Researcher: The target is a PAAR domain-containing protein from Burkholderiaceae.

Target sequence: MMQDRKTKKIYVAAFEGAKTANGGEVVKGSGNQSYDGRPIVRVGDVATCQDGSTAVIMAGAGKACESAGVPVALIGSPLSNGDTIVFSPVTALEFHESADKSILGLLDPAYYSVRA

Starting binder sequence: QELSEEEFKDEMTNEMIELNEVFRKALRKKNPSKEEKAMVKMMLKMFKKKEKKYGKKFPKLAKEWENVAKVFEEEIKKLDQ

In silico complex, binder last:
């Protein structure tokens, strides 16, 4: 069942220090934008779990927001191990997707290749 | 009305984004007000209620959303200092 409302969804970019649902953290953001001393996180950046394992951010804002040509990560971005970004210490950058206007590559792992 | 697993995941993601927005407003201030701290705690409580309501149908997602709640609980402790 889709939502009854024809309103836009709000998406928020993730910044360095972002936390994942399984207790991981994005220790280093690779973007060229910073806020409060924290670089923006991009697709391809790595979350480090407490057990030392890592996961790669697989999708983000698509065409709506890029840093140096790479899509930025979002609250809600999937990681390669099935984890999800759920918290960002900076939430100053947001953008909207309306029901009538889709964003190319939004949360789409196929939009940007992160494999080495 | 019952949600599919995908619809439930989407709705909980939107709730998580709302939690982050409330935290963003609190984090912009060095000394958030008692009312702002209470709003953050109330929003987390509502998130947990929604997860409990639907989590029995989707136990894998319920575990993920429990972990999300723990992350926000830890961040709330930082606000309380």
């Amino acid at each position: 069942m889709m939502q009854d409302r024809k309103t836009k969804k709000i998406y928020v970019a993730a910044f360095e220090g972002a936390k994942t649902a399984n207790g991981g953290e994005v220790v280093k953001g690779s973007g060229n934008q910073s806020y409060d001393g924290r670089p923006i996180v991009r697709v391809g950046d790595v979350a480090t779990c407490q057990d030392g394992s890592t996961a790669v951010i697989m999708a983000g804002a698509g065409k709506a927001c890029e840093s140096a040509g790479v899509p930025v990560a979002l609250i809600g971005s999937p990681l390669s191990n099935g984890d999800t970004i759920v918290f960002s210490p900076v939430t100053a950058l947001e953008f909207h997707e309306s029901a009538d206007k889709s964003i190319l590559g939004l949360l789409d792992p196929a939009y940007y290749s992160v494999r080495a | 009305q019952e949600l599919s697993e995908e619809e439930f995941k989407d709705e909980m993601t939107n709730e998580m984004i709302e939690l982050n927005e409330v935290f963003r407003k609190a984090l912009r201030k060095k000394n958030p007000s008692k009312e702002e701290k209470a709003m953050v705690k109330m929003m987390l409580k509502m998130f947990k209620k929604k997860e409990k309501k639907y989590g029995k149908k989707f136990p894998k997602l319920a575990k993920e959303w429990e972990n999300v709640a723990k992350v926000f609980e830890e961040e709330i402790k930082k606000l309380d200092q």

All structures and binding effects discussed here are computed, not measured.

What does p.Asn67Tyr, in the binder's third helix, do?

Modeller: It underperforms the starting design in silico. Neither version has a reliable placement on the target, so contacts cannot explain why. The starting design remains the incumbent, the one each candidate is built from and compared with.

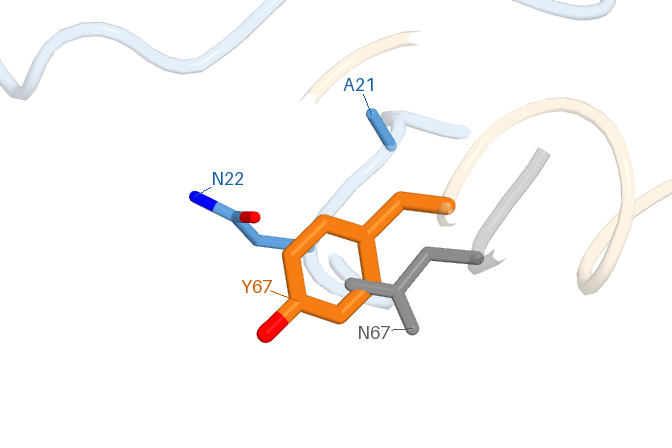
Replacement p.Asn67Tyr, with the old side chain gray, the new one orange, and target Ala21 and Asn22 blue. In every panel, a dashed line is a polar contact in that particular model; the text counts only contacts that most of the models share.

Researcher: And p.Asn67Arg at the same position?

Modeller: Predicted binding is about the same. The binder still has no well-defined position with arginine there, and Asn67 stays.

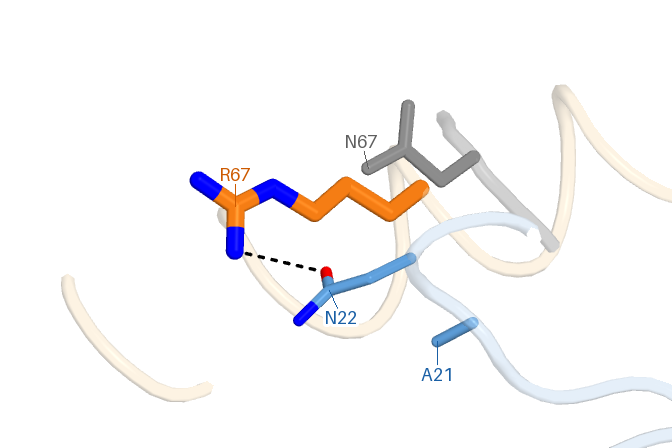
Replacement p.Asn67Arg beside target Ala21 and Asn22.

Researcher: What about p.Glu64Phe, also in helix 3?

Modeller: The modelled interface improves greatly, and this becomes the incumbent. The binder now takes a definite position, with its Phe64 against target Ala21, Thr84 and Val86. Their methyl-bearing side chains probably suit an aromatic ring better than a carboxylate, which is costly to shield from water.

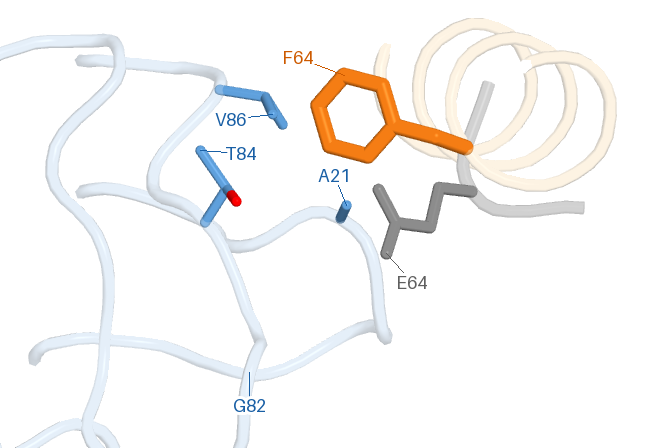
Replacement p.Glu64Phe with target Ala21, Gly82, Thr84 and Val86.

Researcher: How does p.Glu21Lys in helix 1 fare?

Modeller: It gives a better predicted binder and is carried forward. Binder Glu21 sits close to target Glu94, another negative charge, whereas lysine forms a salt bridge with it. Turning repulsion into attraction likely explains the gain.

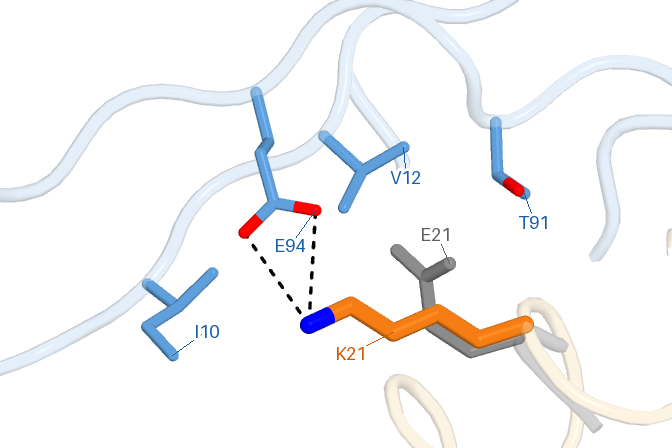
Replacement p.Glu21Lys with target Ile10, Val12, Thr91 and Glu94.

Researcher: What happens with p.Glu75Arg in helix 3?

Modeller: The calculation strongly disfavors it. Binder Glu75 makes a salt bridge with target Lys19 and rests against target Phe87; with arginine, the binder's placement becomes uncertain. A positive charge facing that lysine is the likely problem, and Glu75 stays.

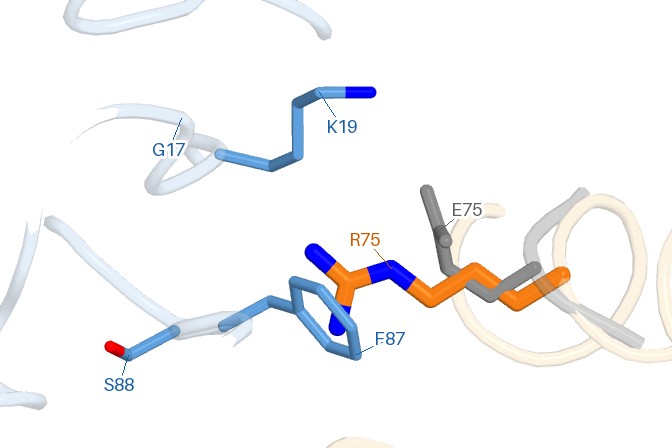
Replacement p.Glu75Arg, overlaid on the incumbent's pose, near target Lys19 and Phe87.

Researcher: And p.Val71Trp, a turn earlier on that helix?

Modeller: This is a far poorer predicted binder, so valine is kept. Binder Val71 nestles among target Lys19, Ala21, Val86 and Phe87, while the tryptophan candidate has no dependable pose. The indole ring is probably too bulky for that space.

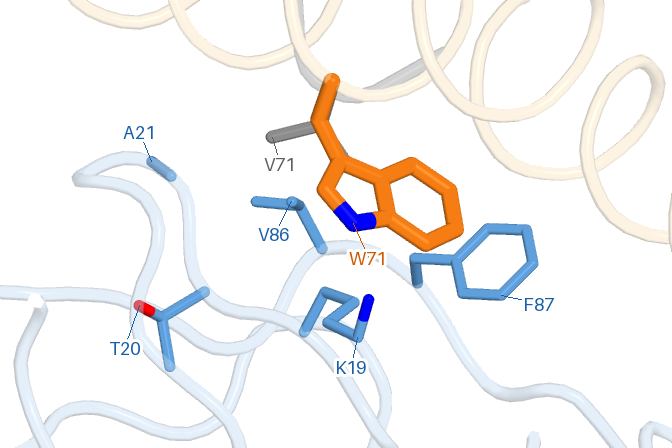
Replacement p.Val71Trp, overlaid on the incumbent's pose, among target Lys19, Ala21, Val86 and Phe87.

Researcher: What comes of combining p.Asn20Gln and p.Phe23Trp in helix 1?

Modeller: The modelled interface deteriorates sharply, and neither is kept. In the incumbent, binder Asn20 touches target Ile75 and Phe87 and hydrogen-bonds to the target backbone at Val86 and Ser88. Binder Phe23 also meets Phe87. With both enlarged, no convincing arrangement emerges. Crowding is plausible, but either replacement could be responsible.

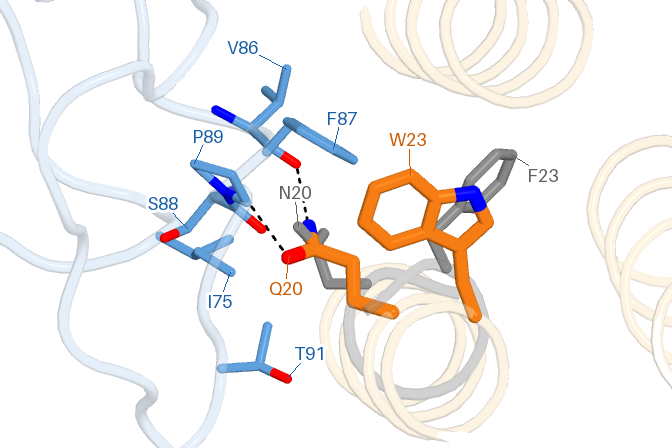
Replacements p.Asn20Gln and p.Phe23Trp with target Ile75, Val86, Phe87 and Ser88.

Researcher: How about p.Arg24Pro in helix 1 together with p.Glu75Arg?

Modeller: The pair heavily underperforms in silico and is dropped. Binder Arg24 forms a salt bridge with target Asp36 and lies against target Val90, Thr91 and Ala92, while binder Glu75 pairs with target Lys19. The candidate cannot be placed reliably. Proline can disrupt a helix, but p.Glu75Arg alone causes a large predicted loss, so proline's share is unknown.

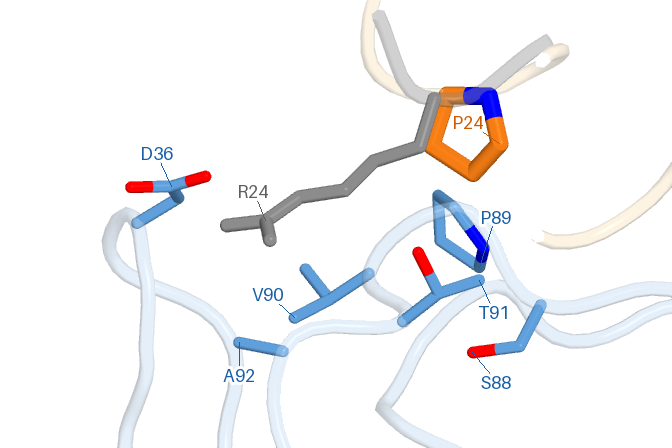
Replacement p.Arg24Pro, overlaid on the incumbent's pose, near target Asp36, Val90, Thr91 and Ala92.

Researcher: What does p.Asn20His do alone?

Modeller: It is strongly disfavored by the calculation, so Asn20 stays. Histidine keeps the contacts with target Ile75, Phe87 and Ser88 and reaches Thr91, but loses the backbone hydrogen bond to Val86. Elsewhere, binder Ile17 leaves target Ile75 and binder Lys21 loses its bridge to target Glu94, although binder Glu6 gains one to target Lys9. The larger ring may shift how helix 1 sits.

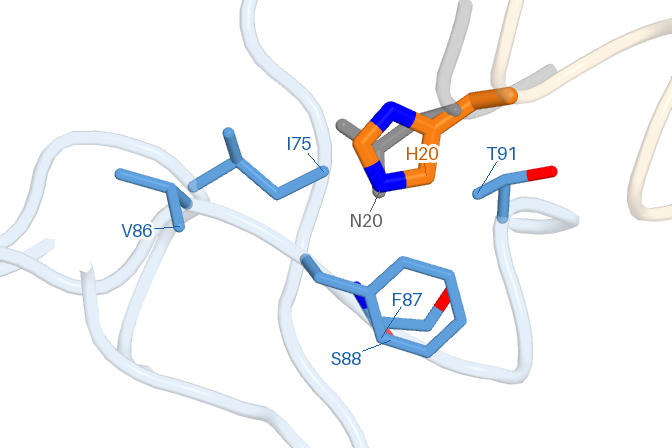
Replacement p.Asn20His with target Ile75, Val86, Phe87, Ser88 and Thr91.

Researcher: And p.Ile76Val in helix 3?

Modeller: The prediction is essentially unchanged, and the incumbent stands. Neither side chain makes lasting contact with the target, which may be why trimming a carbon matters little.

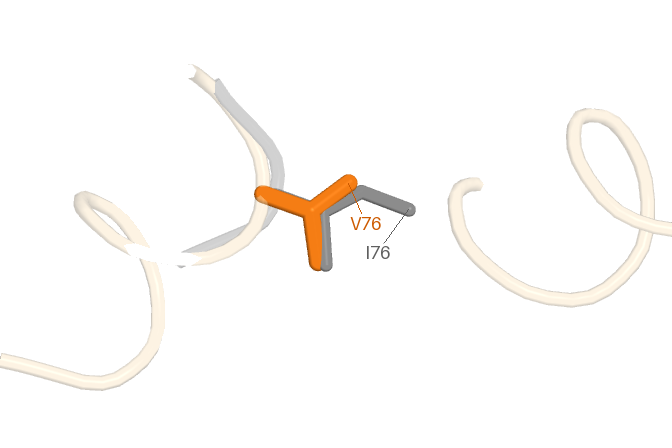
Replacement p.Ile76Val, with no target residue near enough to draw.

Researcher: What is the effect of p.Phe72Met in the same helix?

Modeller: The modelled interface deteriorates markedly, so phenylalanine remains. Binder Phe72 presses against target Phe87, whereas methionine only grazes that residue and target Val86. Binder Ile17 also loses contact with target Ile75, and binder Asn67 its hydrogen bond to target Asn22. A flexible chain probably cannot supply the support of a broad, rigid ring.

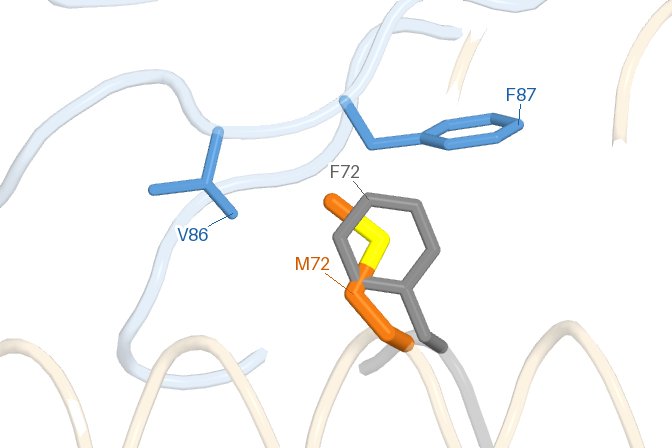
Replacement p.Phe72Met beside target Val86 and Phe87.

Researcher: How do p.Phe23Leu and p.Arg24Ala fare together in helix 1?

Modeller: This candidate outperforms the incumbent in silico and takes its place. Binder Leu23 still meets target Phe87. Binder Ala24 rests on target Pro89, giving up arginine's bridge to Asp36 and its contacts with Val90, Thr91 and Ala92. Binder Lys21 gains contact with target Thr91, but binder Ile17 leaves target Val12 and Ile75, and binder Asn20 loses its hydrogen bond to target Val86. Smaller side chains may seat the helix more comfortably, though the contacts do not clearly explain the gain, and neither replacement can be credited alone.

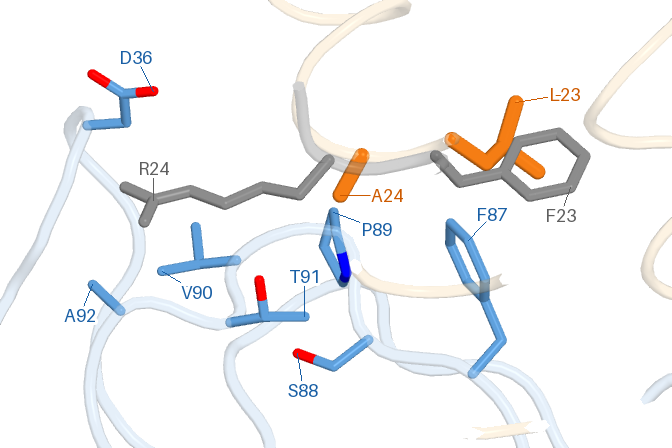
Replacements p.Phe23Leu and p.Arg24Ala with target Asp36, Phe87, Pro89 and Thr91.

Researcher: What about p.Asn20Glu with p.Phe72Ile?

Modeller: They make a poorer predicted binder and are set aside. Binder Glu20 still touches target Phe87 but loses target Ile75 and the Ser88 backbone bond. Binder Ile72, unlike phenylalanine, has no consistent target contact, and binder Ala24 leaves target Pro89. Glutamate lacks asparagine's hydrogen-bond donor and isoleucine lacks the ring's reach, so either could contribute.

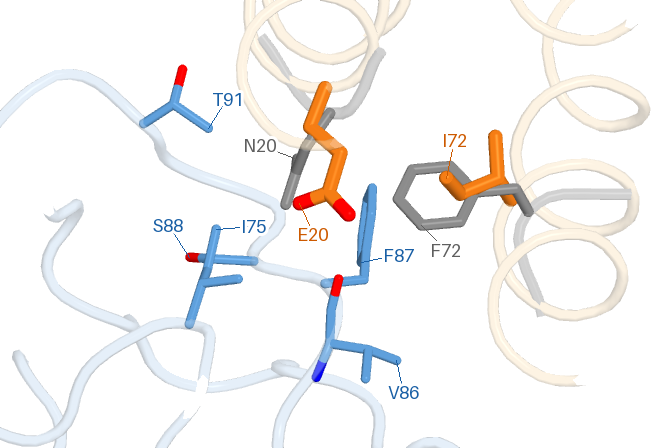
Replacements p.Asn20Glu and p.Phe72Ile with target Ile75, Phe87 and Ser88.

Researcher: And p.Lys21Gln?

Modeller: It comes out roughly level in the calculation, and Lys21 stays. Glutamine keeps the contact with target Thr91 and swaps the salt bridge to target Glu94 for a hydrogen bond, while binder Ala24 loses target Pro89. This suggests a neutral donor can serve here about as well as a positive charge.

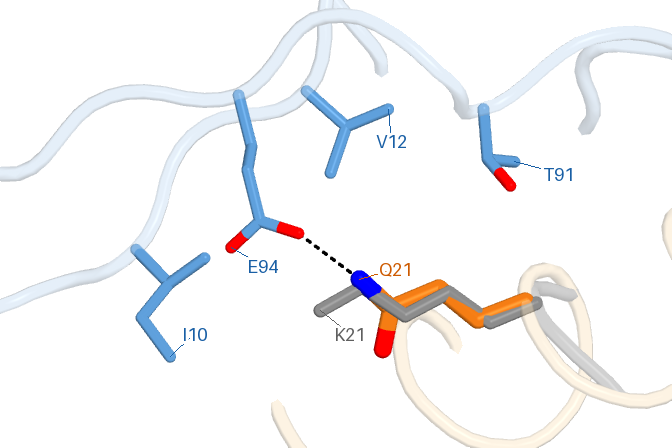
Replacement p.Lys21Gln with target Ile10, Val12, Thr91 and Glu94.

Researcher: What follows from p.Asn20Tyr plus p.Arg28Val, both in helix 1?

Modeller: Predicted binding is far poorer, and neither is adopted. In the incumbent, Asn20 fits against target Ile75, Phe87 and Ser88, and binder Arg28 lies against target Asp36 in a salt bridge. The candidate has no trustworthy pose. Tyrosine may crowd its site and valine cannot form the bridge, but their effects cannot be separated.

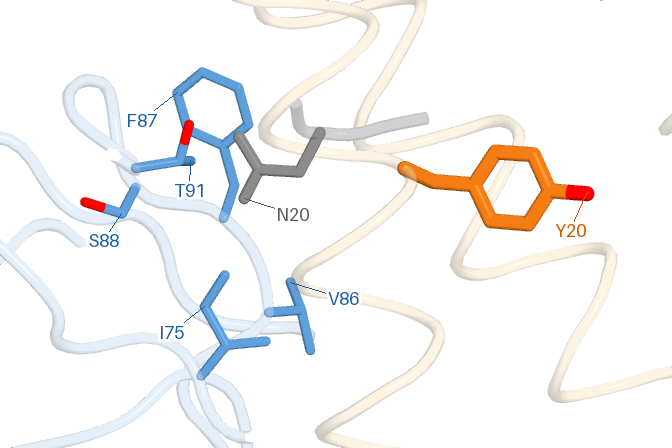
Replacement p.Asn20Tyr, overlaid on the incumbent's pose, near target Ile75, Phe87 and Ser88.

Researcher: How does p.Asp10Leu in helix 1 compare?

Modeller: It performs about equally in silico and is not retained. Binder Asp10 has no persistent target partner, and leucine merely brushes target Lys9. Binder Ile17 gains contact with target Ile10, without evident benefit. Binder position 10 seems peripheral.

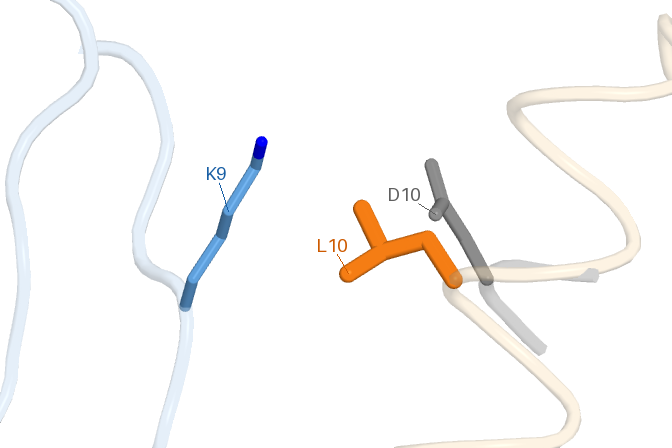
Replacement p.Asp10Leu beside target Lys9.

Researcher: Which design ranks best overall?

Modeller: The one carrying p.Glu21Lys, p.Phe23Leu, p.Arg24Ala and p.Glu64Phe. It is a far better predicted binder than the start, with a confidently modelled interface.

Its sequence: QELSEEEFKDEMTNEMIELNKVLAKALRKKNPSKEEKAMVKMMLKMFKKKEKKYGKKFPKLAKFWENVAKVFEEEIKKLDQ

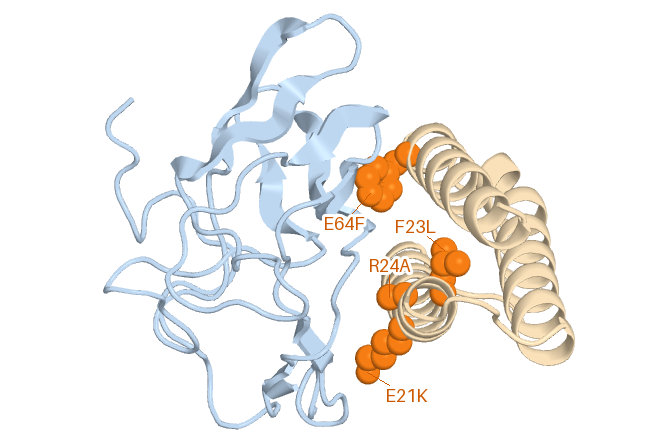
The whole final complex, with the target pale blue, the binder pale orange and side chains that differ from the start as orange spheres.

Researcher: What does this target want from a binder?

Modeller: The predictions favor nonpolar cover from helices 1 and 3 over the target strand bearing Val86 and Phe87. On the binder, that means an aromatic ring at 64, another at 72 and compact Val71, supported by Met16 and Val68. Leu23 and Ala24 are favored as a pair.

Among polar binder positions, they favor Asn20 against the target backbone, an acid at 75 facing target Lys19, and lysine or glutamine at 21 facing target Glu94. Binder Arg28 pairs with target Asp36, though its separate contribution is unknown.

The calculations argue against like charges opposite the target at binder positions 21 and 75, glutamate at 64, a bulky ring at 71 and methionine at 72. Every candidate enlarging position 20 also underperforms in silico, although only histidine is assessed alone.